The target was nucleoside deoxyribosyltransferase.

Target sequence: MKLYVAGPMTGYPRWNFDAFERGASALRSAGFDVVSPAEIDLAEGFDPDAPAELFTREHLIAALRRDFELVLQSDGVALLDGWRHSKGALAERAIARAAGIPARPVALWLADGPTVQEGSNK

Starting binder: PFDFDFDEEGLSPEERFERALELVDEFADNGENFAEYREQIIQLLIDIIASFDFYNDEDGYSWR

Modelled complex:
Amino acid sequence: MKLYVAGPMTGYPRWNFDAFERGASALRSAGFDVVSPAEIDLAEGFDPDAPAELFTREHLIAALRRDFELVLQSDGVALLDGWRHSKGALAERAIARAAGIPARPVALWLADGPTVQEGSNK
Amino acid sequence: PFDFDFDEEGLSPEERFERALELVDEFADNGENFAEYREQIIQLLIDIIASFDFYNDEDGYSWR
């Protein structure tokens, strides 16, 4: 089961990348596959320690489109703490719902775990 | 068919975003074919969020 991690970035120290990393690590340890926009940003050369003014409107538009596509390719959205105060995370949740993709706080994904279908084989 | 247009007159930037989210939630509840409206929903949300950056300041970043 592949989960997209959604949460606030703007206004947080280091774009909240530590929280994205902890969320992704916890979900992976519980057996989920994880897509994190923070990891993709780093792989593409984004520097969370750089001045925020280097990030432009064009960068925002491209990131939103990329991230919405990643949501739509996922089986679920895992919501980090503070997601209600992030317009990006709110929008990602809204698109997920429109596509029939469940969006739940990280804690609820961890509590239920990836479903191991008991009757599927043996 | 679902209609994502809404009257923006008198709405603050935050109210416009909240209205856009309400429309997407109504779409989700009413069950039209998502594939048919996929690009329209994506573009609506991008346009709304990106307009906040121009409205609020010159740092070029805000709503991710």
């Amino acid at each position: 089961m592949k989960l997209y991690v959604a949460g606030p970035m703007t206004g947080y120290p280091r774009w909240n990348f530590d929280a994205f990393e902890r969320g992704a690590s916890a979900l992976r340890s519980a057996g989920f596959d994880v897509v994190s926009p923070a990891e993709i940003d780093l792989a593409e050369g984004f520097d969370p320690d750089a001045p925020a003014e280097l990030f432009t409107r064009e960068h925002l538009i491209a990131a939103l489109r990329r991230d919405f596509e990643l949501v739509l390719q996922s089986d679920g959205v895992a919501l980090l703490d503070g997601w209600r105060h992030s317009k990006g995370a709110l929008a990602e949740r809204a698109i997920a719902r429109a596509a029939g993709i469940p969006a739940r706080p990280v804690a609820l994904w961890l509590a239920d775990g990836p479903t191991v279908q008991e009757g599927s084989n043996k | 068919p679902f209609d994502f247009d809404f009257d923006e007159e008198g709405l603050s930037p935050e109210e416009r975003f909240e209205r856009a989210l309400e429309l997407v939630d109504e779409f989700a509840d009413n069950g039209e074919n998502f594939a048919e409206y996929r690009e329209q929903i994506i573009q609506l949300l991008i346009d709304i969020i990106a307009s906040f950056d121009f409205y609020n300041d010159e740092d070029g970043y805000s709503w991710r």

Every structure and binding outcome here was computed, and nothing was measured.

## Candidate 1: Trp63

The first swap put phenylalanine in place of Trp63, a binder loop residue that shared a backbone hydrogen bond with the target's Gly88. Predicted binding was about the same, so the starting design remained the template, the best design so far. Phe63 lost that bond but rested against target Leu60 and Lys87, possibly an even trade.

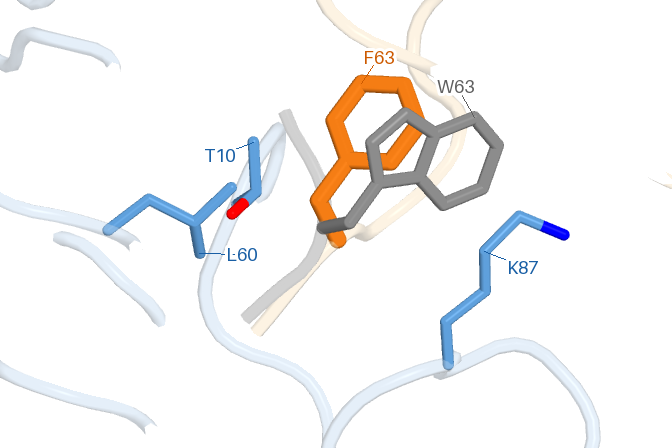
Phenylalanine (orange) in place of Trp63 (gray), with target Thr10, Leu60 and Lys87 in blue. The close-ups each come from a single predicted structure, whose polar contacts are dashed; the text follows the consensus of the predictions, so the two can differ.

## Candidate 2: Asn30

Next came serine in place of Asn30, a first-helix residue with no lasting hold on the target. This candidate was expected to be a stronger binder and became the template. Ser30 made no regular contact either, but binder Phe34 and Ile42 now reached target Ile95, suggesting an indirect effect on how the helices settled.

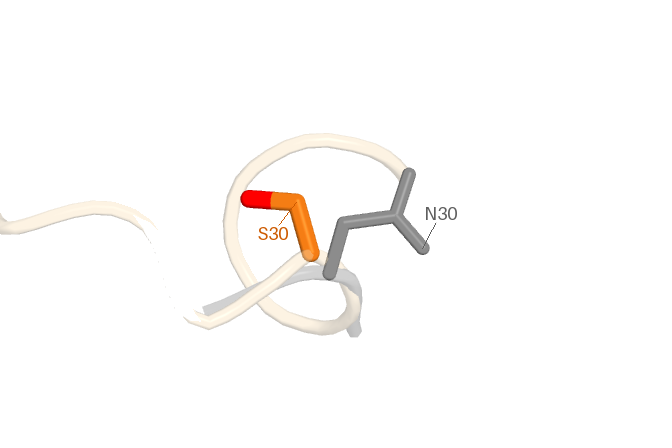
Serine in place of Asn30, with no target residue near enough to draw.

## Candidate 3: Phe17 and Ile42

This candidate had aspartate in place of Phe17, which lay against target Lys87 and Leu90, and phenylalanine in place of Ile42, a second-helix residue touching target Phe68 and Ile95. It was expected to be a weaker binder. Asp17 formed a salt bridge with Lys87, while Phe42 additionally reached target Glu69 and Leu72. Lost hydrophobic cover on Leu90 or crowding by the new ring could have outweighed those gains.

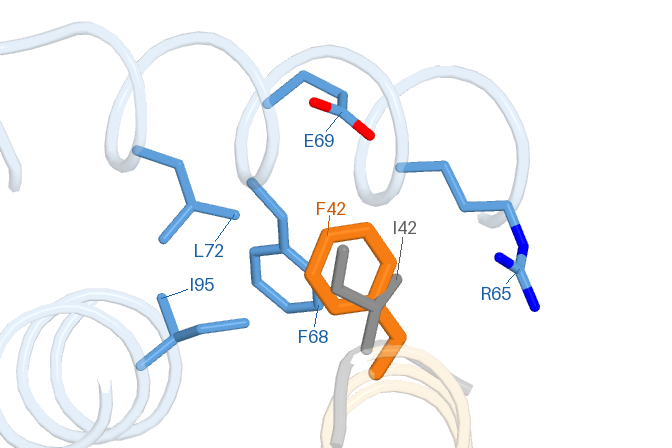
Phenylalanine in place of Ile42, among target Arg65, Phe68, Glu69, Leu72 and Ile95.

## Candidate 4: Glu14 and Phe34

Arginine went in place of Glu14, which had no regular target partner, and tyrosine in place of Phe34, which sat on target Leu72, Ile95, Ala98 and Ala99. A much weaker binder was expected. Arg14 found no partner, and binder positions 34, 41 and 42 all lost Ile95. Burying a hydroxyl in that nonpolar patch may have been costly, though the charge reversal on the first helix could also have mattered.

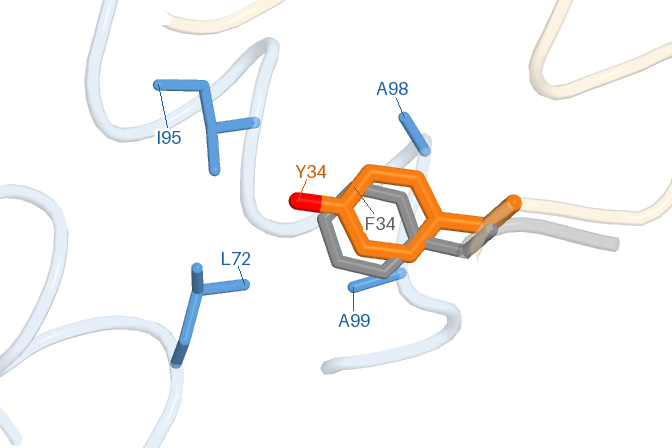
Tyrosine in place of Phe34, beside target Leu72, Ile95, Ala98 and Ala99.

## Candidate 5: Val24 and Tyr61

The swaps were tyrosine in place of Val24, which met target Ala94 from the first helix, and leucine in place of Tyr61, a loop residue grazing target His85 and Lys87. The result was expected to be a weaker binder. Leu61 engaged its neighbors more fully and Tyr24 kept Ala94, but other binder contacts with target Ile95 and Ala98 disappeared. The bulky tyrosine may have propped the helices apart.

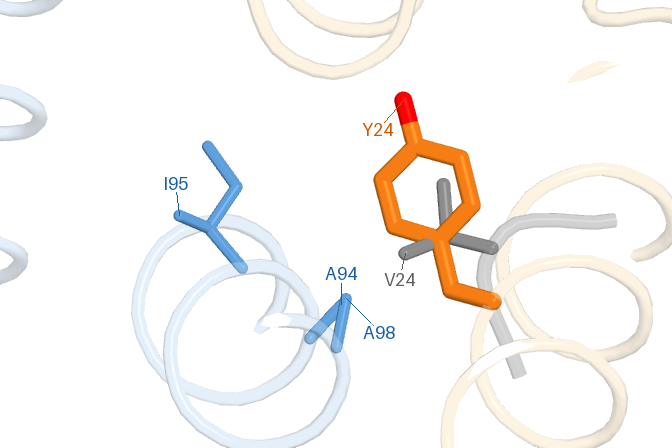
Tyrosine in place of Val24, near target Ala94, Ile95 and Ala98.

## Candidate 6: Phe27

A single swap put tyrosine in place of Phe27, a first-helix residue resting on target Ala98. The prediction was for a weaker binder. Tyr27 still touched Ala98, but binder Phe34, Ile41 and Ile42 all let go of target Ile95. The added hydroxyl seemed enough to disturb the surrounding hydrophobic packing.

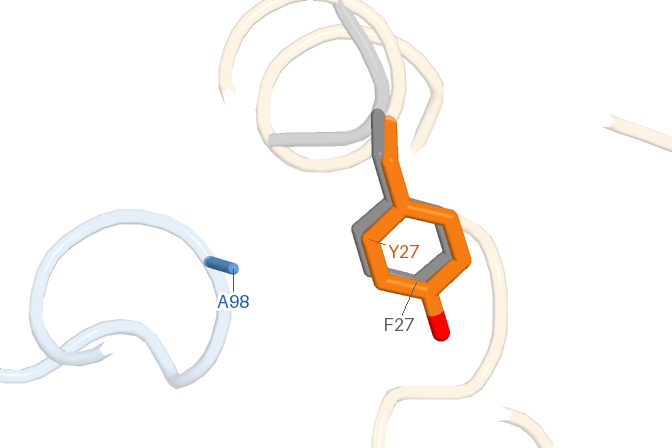
Tyrosine in place of Phe27, next to target Ala98.

## Candidate 7: Arg38 and Ser62

Leucine went in place of both Arg38 and Ser62. On the second helix, Arg38 had formed a salt bridge with target Glu69 and touched Leu72, while Ser62 had hydrogen-bonded to the target backbone at Met9, Thr10, His85 and Lys87. This candidate was expected to be a weaker binder. Leu38 kept only Leu72, and Leu62 merely brushed Thr10. Both swaps removed polar anchors, so either could have been responsible.

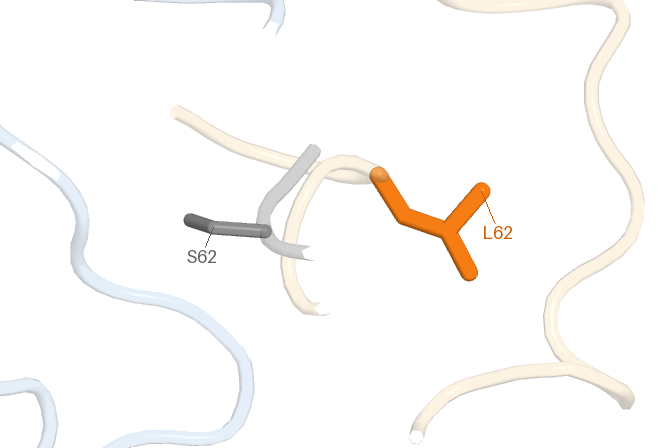
Leucine in place of Ser62, with the old binder laid onto the new pose and no target residue near enough to draw.

## Candidate 8: Phe27 and Ile46

Tyrosine in place of Phe27, the neighbor of target Ala98, was paired with threonine in place of Ile46, which lay against target Ile61, Arg65 and Phe68. Together they were expected to make a weaker binder. Tyr27 lost its hold on the target, and Thr46 traded Phe68 for target Leu64. Since the tyrosine had been unfavorable alone, the threonine's share was unclear.

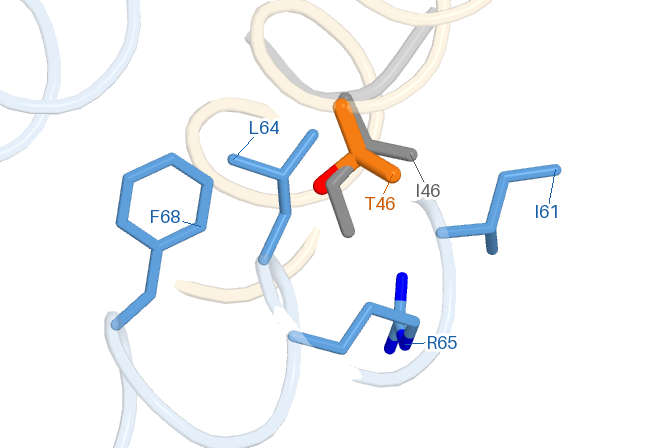
Threonine in place of Ile46, facing target Ile61, Leu64, Arg65 and Phe68.

## Candidate 9: Phe27 and Phe52

Here tyrosine stood in place of both Phe27, on target Ala98, and Phe52, a loop residue that touched target Lys87 and bonded through its backbone to target Arg57. A weaker binder was predicted. Tyr27 only skimmed Ala98, Tyr52 kept no regular contact, and packing on target Ile95 thinned. The swap at position 27 could have accounted for the decline by itself.

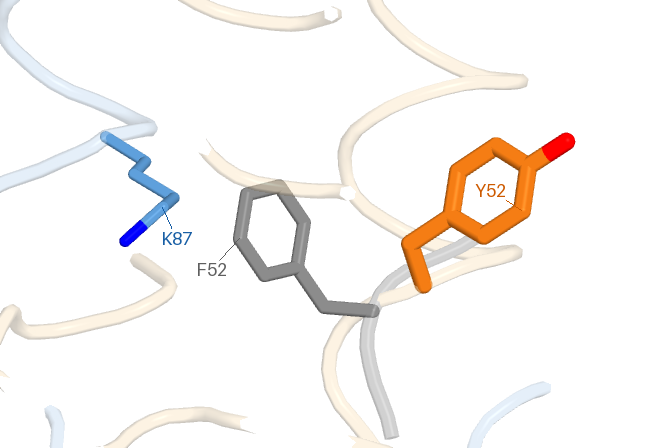
Tyrosine in place of Phe52, near target Lys87.

## Candidate 10: Trp63

This swap put arginine in place of Trp63, which in the current template leaned on target Thr10, Leu60 and Lys87. The candidate was expected to bind about equally well and was not kept. Arg63 only grazed Thr10 and Lys87, and binder Ser62 lost some hydrogen bonding. The large ring was apparently dispensable.

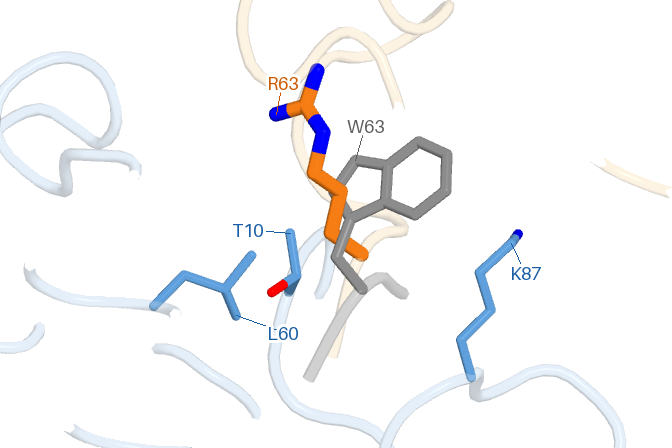
Arginine in place of Trp63, with target Thr10, Leu60 and Lys87.

## Candidate 11: Ile49 and Tyr55

Valine went in place of Ile49, which met target Leu64 and Lys87 from the second helix, and lysine in place of Tyr55, a loop residue without a regular partner. Expected binding was essentially unchanged, and the template stayed. Val49 preserved the contacts and Lys55 added none, suggesting that a smaller branched side chain sufficed at position 49.

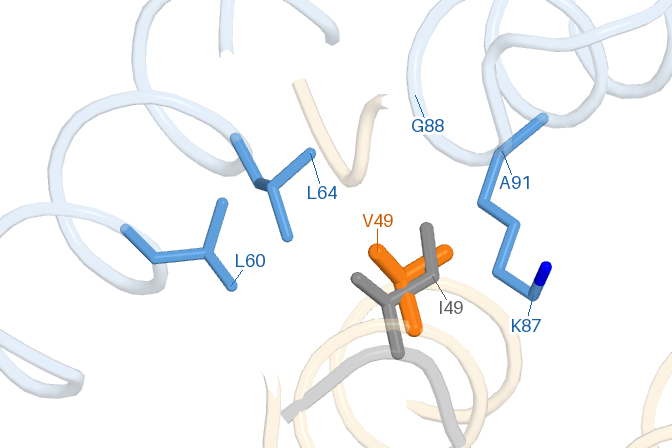
Valine in place of Ile49, among target Leu60, Leu64, Lys87, Gly88 and Ala91.

## Candidate 12: Arg38 and Phe54

The candidate carried histidine in place of Arg38, the partner of target Glu69 and Leu72, and alanine in place of Phe54, a loop residue on target Arg57 and Leu60. It was expected to be a comparable binder and was not adopted. His38 hydrogen-bonded to Glu69, perhaps standing in for the salt bridge, while Ala54 fell out of contact. Packing on target Ile95 also receded, so that loss did not always mean weaker predicted binding.

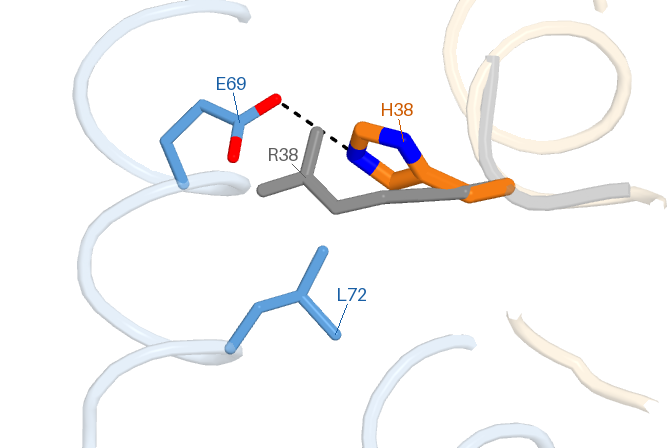
Histidine in place of Arg38, beside target Glu69 and Leu72.

## Candidate 13: Ile46 and Phe54

Valine in place of Ile46, which touched target Ile61, Arg65 and Phe68, accompanied alanine in place of Phe54, which touched target Arg57 and Leu60. Predicted binding held level, leaving the template as it was. Val46 retained Ile61 and Phe68, probably the contacts that mattered most. Ala54 again had no partner, suggesting that the ring there contributed little.

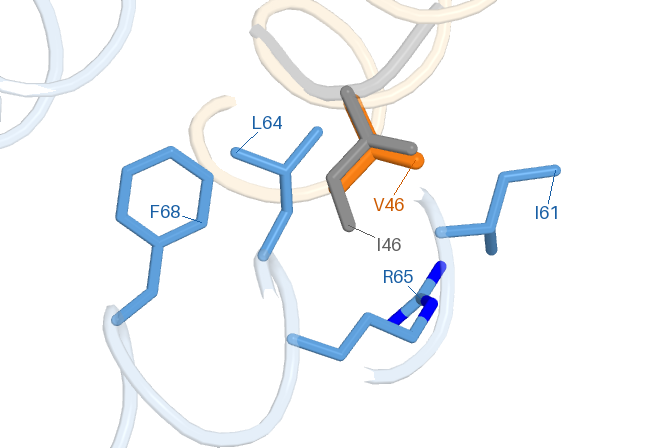
Valine in place of Ile46, facing target Ile61, Leu64, Arg65 and Phe68.

## Candidate 14: Asp59 and Trp63

The loop received serine in place of Asp59, which had no lasting target contact, and phenylalanine in place of Trp63, which lay on target Thr10, Leu60 and Lys87. A stronger binder was expected, and both swaps entered the template. Ser59 lightly touched Lys87, while Phe63 kept Leu60 and Lys87 and gained a backbone hydrogen bond with target Gly88. Phenylalanine alone had made little difference to the starting design, so the gain probably came from the serine or the combination.

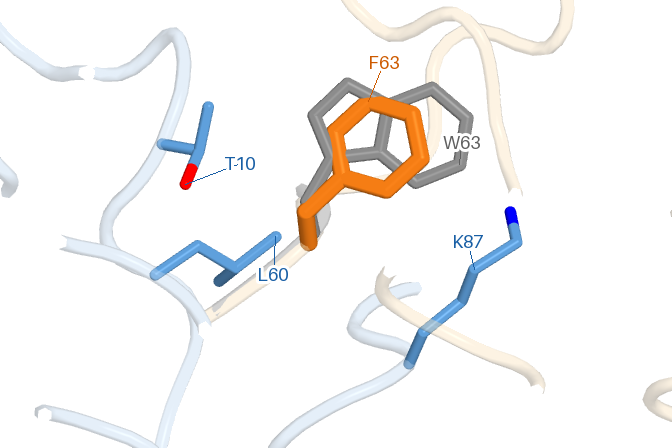
Phenylalanine in place of Trp63, near target Thr10, Leu60 and Lys87.

## Candidate 15: Glu14 and Glu36

Methionine went in place of Glu14, which by now formed a salt bridge with target Lys87, and aspartate in place of Glu36, a second-helix residue with no regular partner. This was expected to be a stronger binder, and it became the template. Neither new residue held on to the target. Binder Asp57 took over the bridge to Lys87 and Ile42 reached target Leu72, while binder Asp29 lost its bridge to target Arg97. These shifts did not clearly explain the gain.

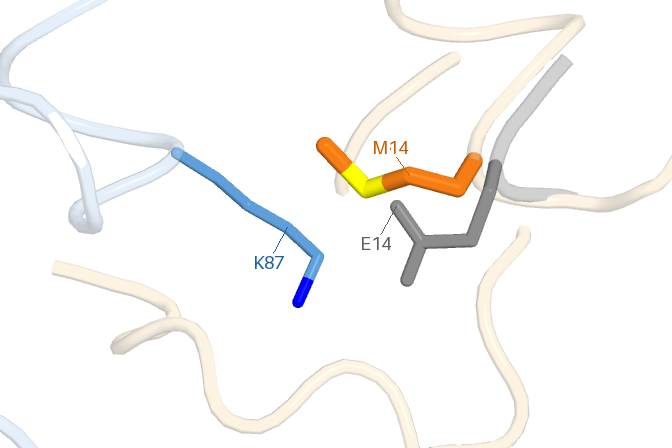
Methionine in place of Glu14, with target Lys87.

## Candidate 16: Phe52 and Arg64

The swaps were tryptophan in place of Phe52, which contacted target Arg57 and Lys87, and aspartate in place of Arg64. That terminal arginine had formed salt bridges with target Asp41 and Asp67 and backbone hydrogen bonds with target Met9, Thr10 and Ser86. The candidate was expected to be a far weaker binder. Trp52 kept only Lys87, and Asp64, though still touching Met9, lost the polar network and sat near target Asp67 and Glu92. Repulsion in this acidic pocket was the likeliest cause, although neither swap was tried alone.

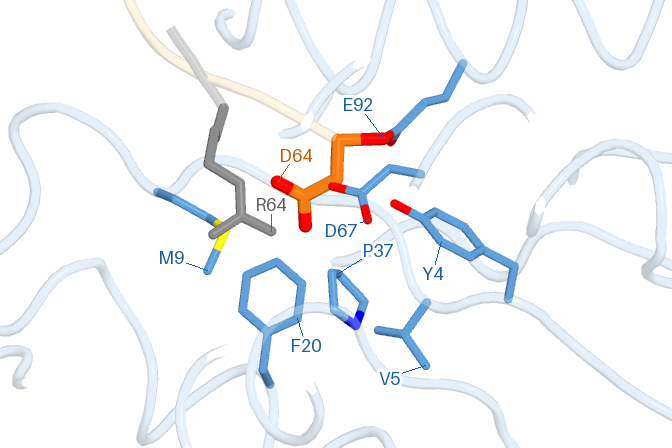
Aspartate in place of Arg64, with the old binder laid onto the new pose, among target residues including Met9, Asp67 and Glu92.

## Candidate 17: Arg38 and Ile42

Isoleucine went in place of Arg38, which bridged to target Glu69 and touched Leu72, and glutamine in place of Ile42, which sat on target Phe68 and Leu72. The prediction was for a much weaker binder. Ile38 kept only Leu72, Gln42 touched Phe68 and hydrogen-bonded to Glu69, and binder Glu39 lost its salt bridge with target Arg65. The pair plausibly inverted the chemistry this surface suited, removing a charge beside an acid and putting an amide on a hydrophobic patch.

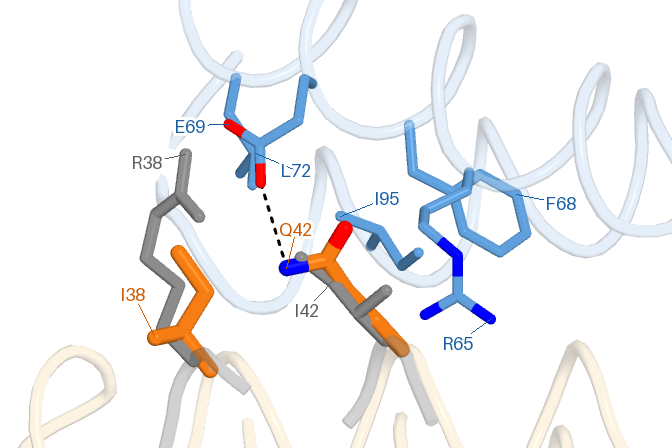
Glutamine in place of Ile42 and isoleucine in place of Arg38, with target Arg65, Phe68, Glu69, Leu72 and Ile95.

## Candidate 18: Ile49

This candidate had leucine in place of Ile49, which rested on target Leu64 and Lys87. It was expected to be a weaker binder. Leu49 kept both partners, but along the helix, binder Glu39, Ile42 and Ile46 lost target Arg65, Phe68 and Ile61, respectively. Isoleucine and the tolerated valine both branch next to the backbone, whereas leucine branches farther out and may have nudged the helix aside.

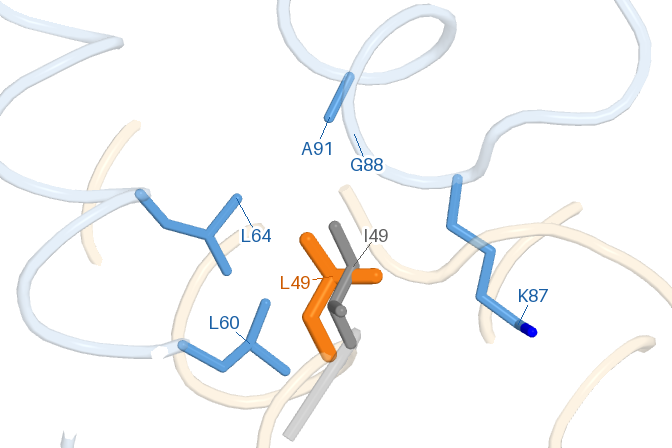
Leucine in place of Ile49, among target Leu60, Leu64, Lys87, Gly88 and Ala91.

## What the predictions favored

The best design was candidate 15, which carried Met14, Ser30, Asp36, Ser59 and Phe63 and was expected to be a far stronger binder than the starting design.

Final binder: PFDFDFDEEGLSPMERFERALELVDEFADSGENFADYREQIIQLLIDIIASFDFYNDESGYSFR

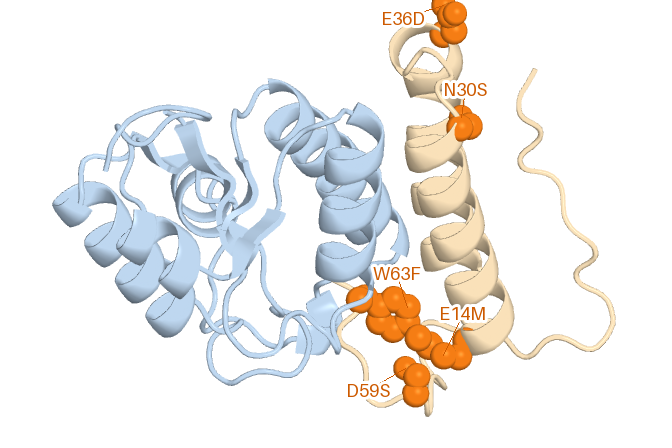
The final complex, with the target in pale blue, the binder in pale orange and the side chains changed from the start as orange spheres.

The confidently predicted interface rested on hydrophobic side chains from both binder helices. Phe17, Leu21, Val24 and Phe27 followed the target from Leu90 to Ala98, while Phe34, Ile41, Ile42, Leu45, Ile46 and Ile49 covered the patch around target Leu64, Phe68, Leu72 and Ile95. The predictions favored keeping this face nonpolar and closely fitted. Single swaps argued against tyrosine at 27 and leucine at 49. Paired swaps cast doubt on tyrosine at 24 or 34 and on phenylalanine or glutamine at 42, but tolerated valine at 46 or 49.

Around that core, the favored design matched charges, pairing binder Asp25, Arg38, Glu39 and Asp57 with target Arg97, Glu69, Arg65 and Lys87, respectively. Its tail placed a small, hydrogen-bonding Ser62 against the target backbone and a positive Arg64 between target Asp41 and Asp67. Binder positions 54 and 63 were forgiving, and the gains came from swaps outside the hydrophobic core. The predictions thus favored adjusting the edges while preserving the anchors and, on the evidence of paired swaps, avoiding aliphatic side chains at 38 and 62 or a negative charge at 64.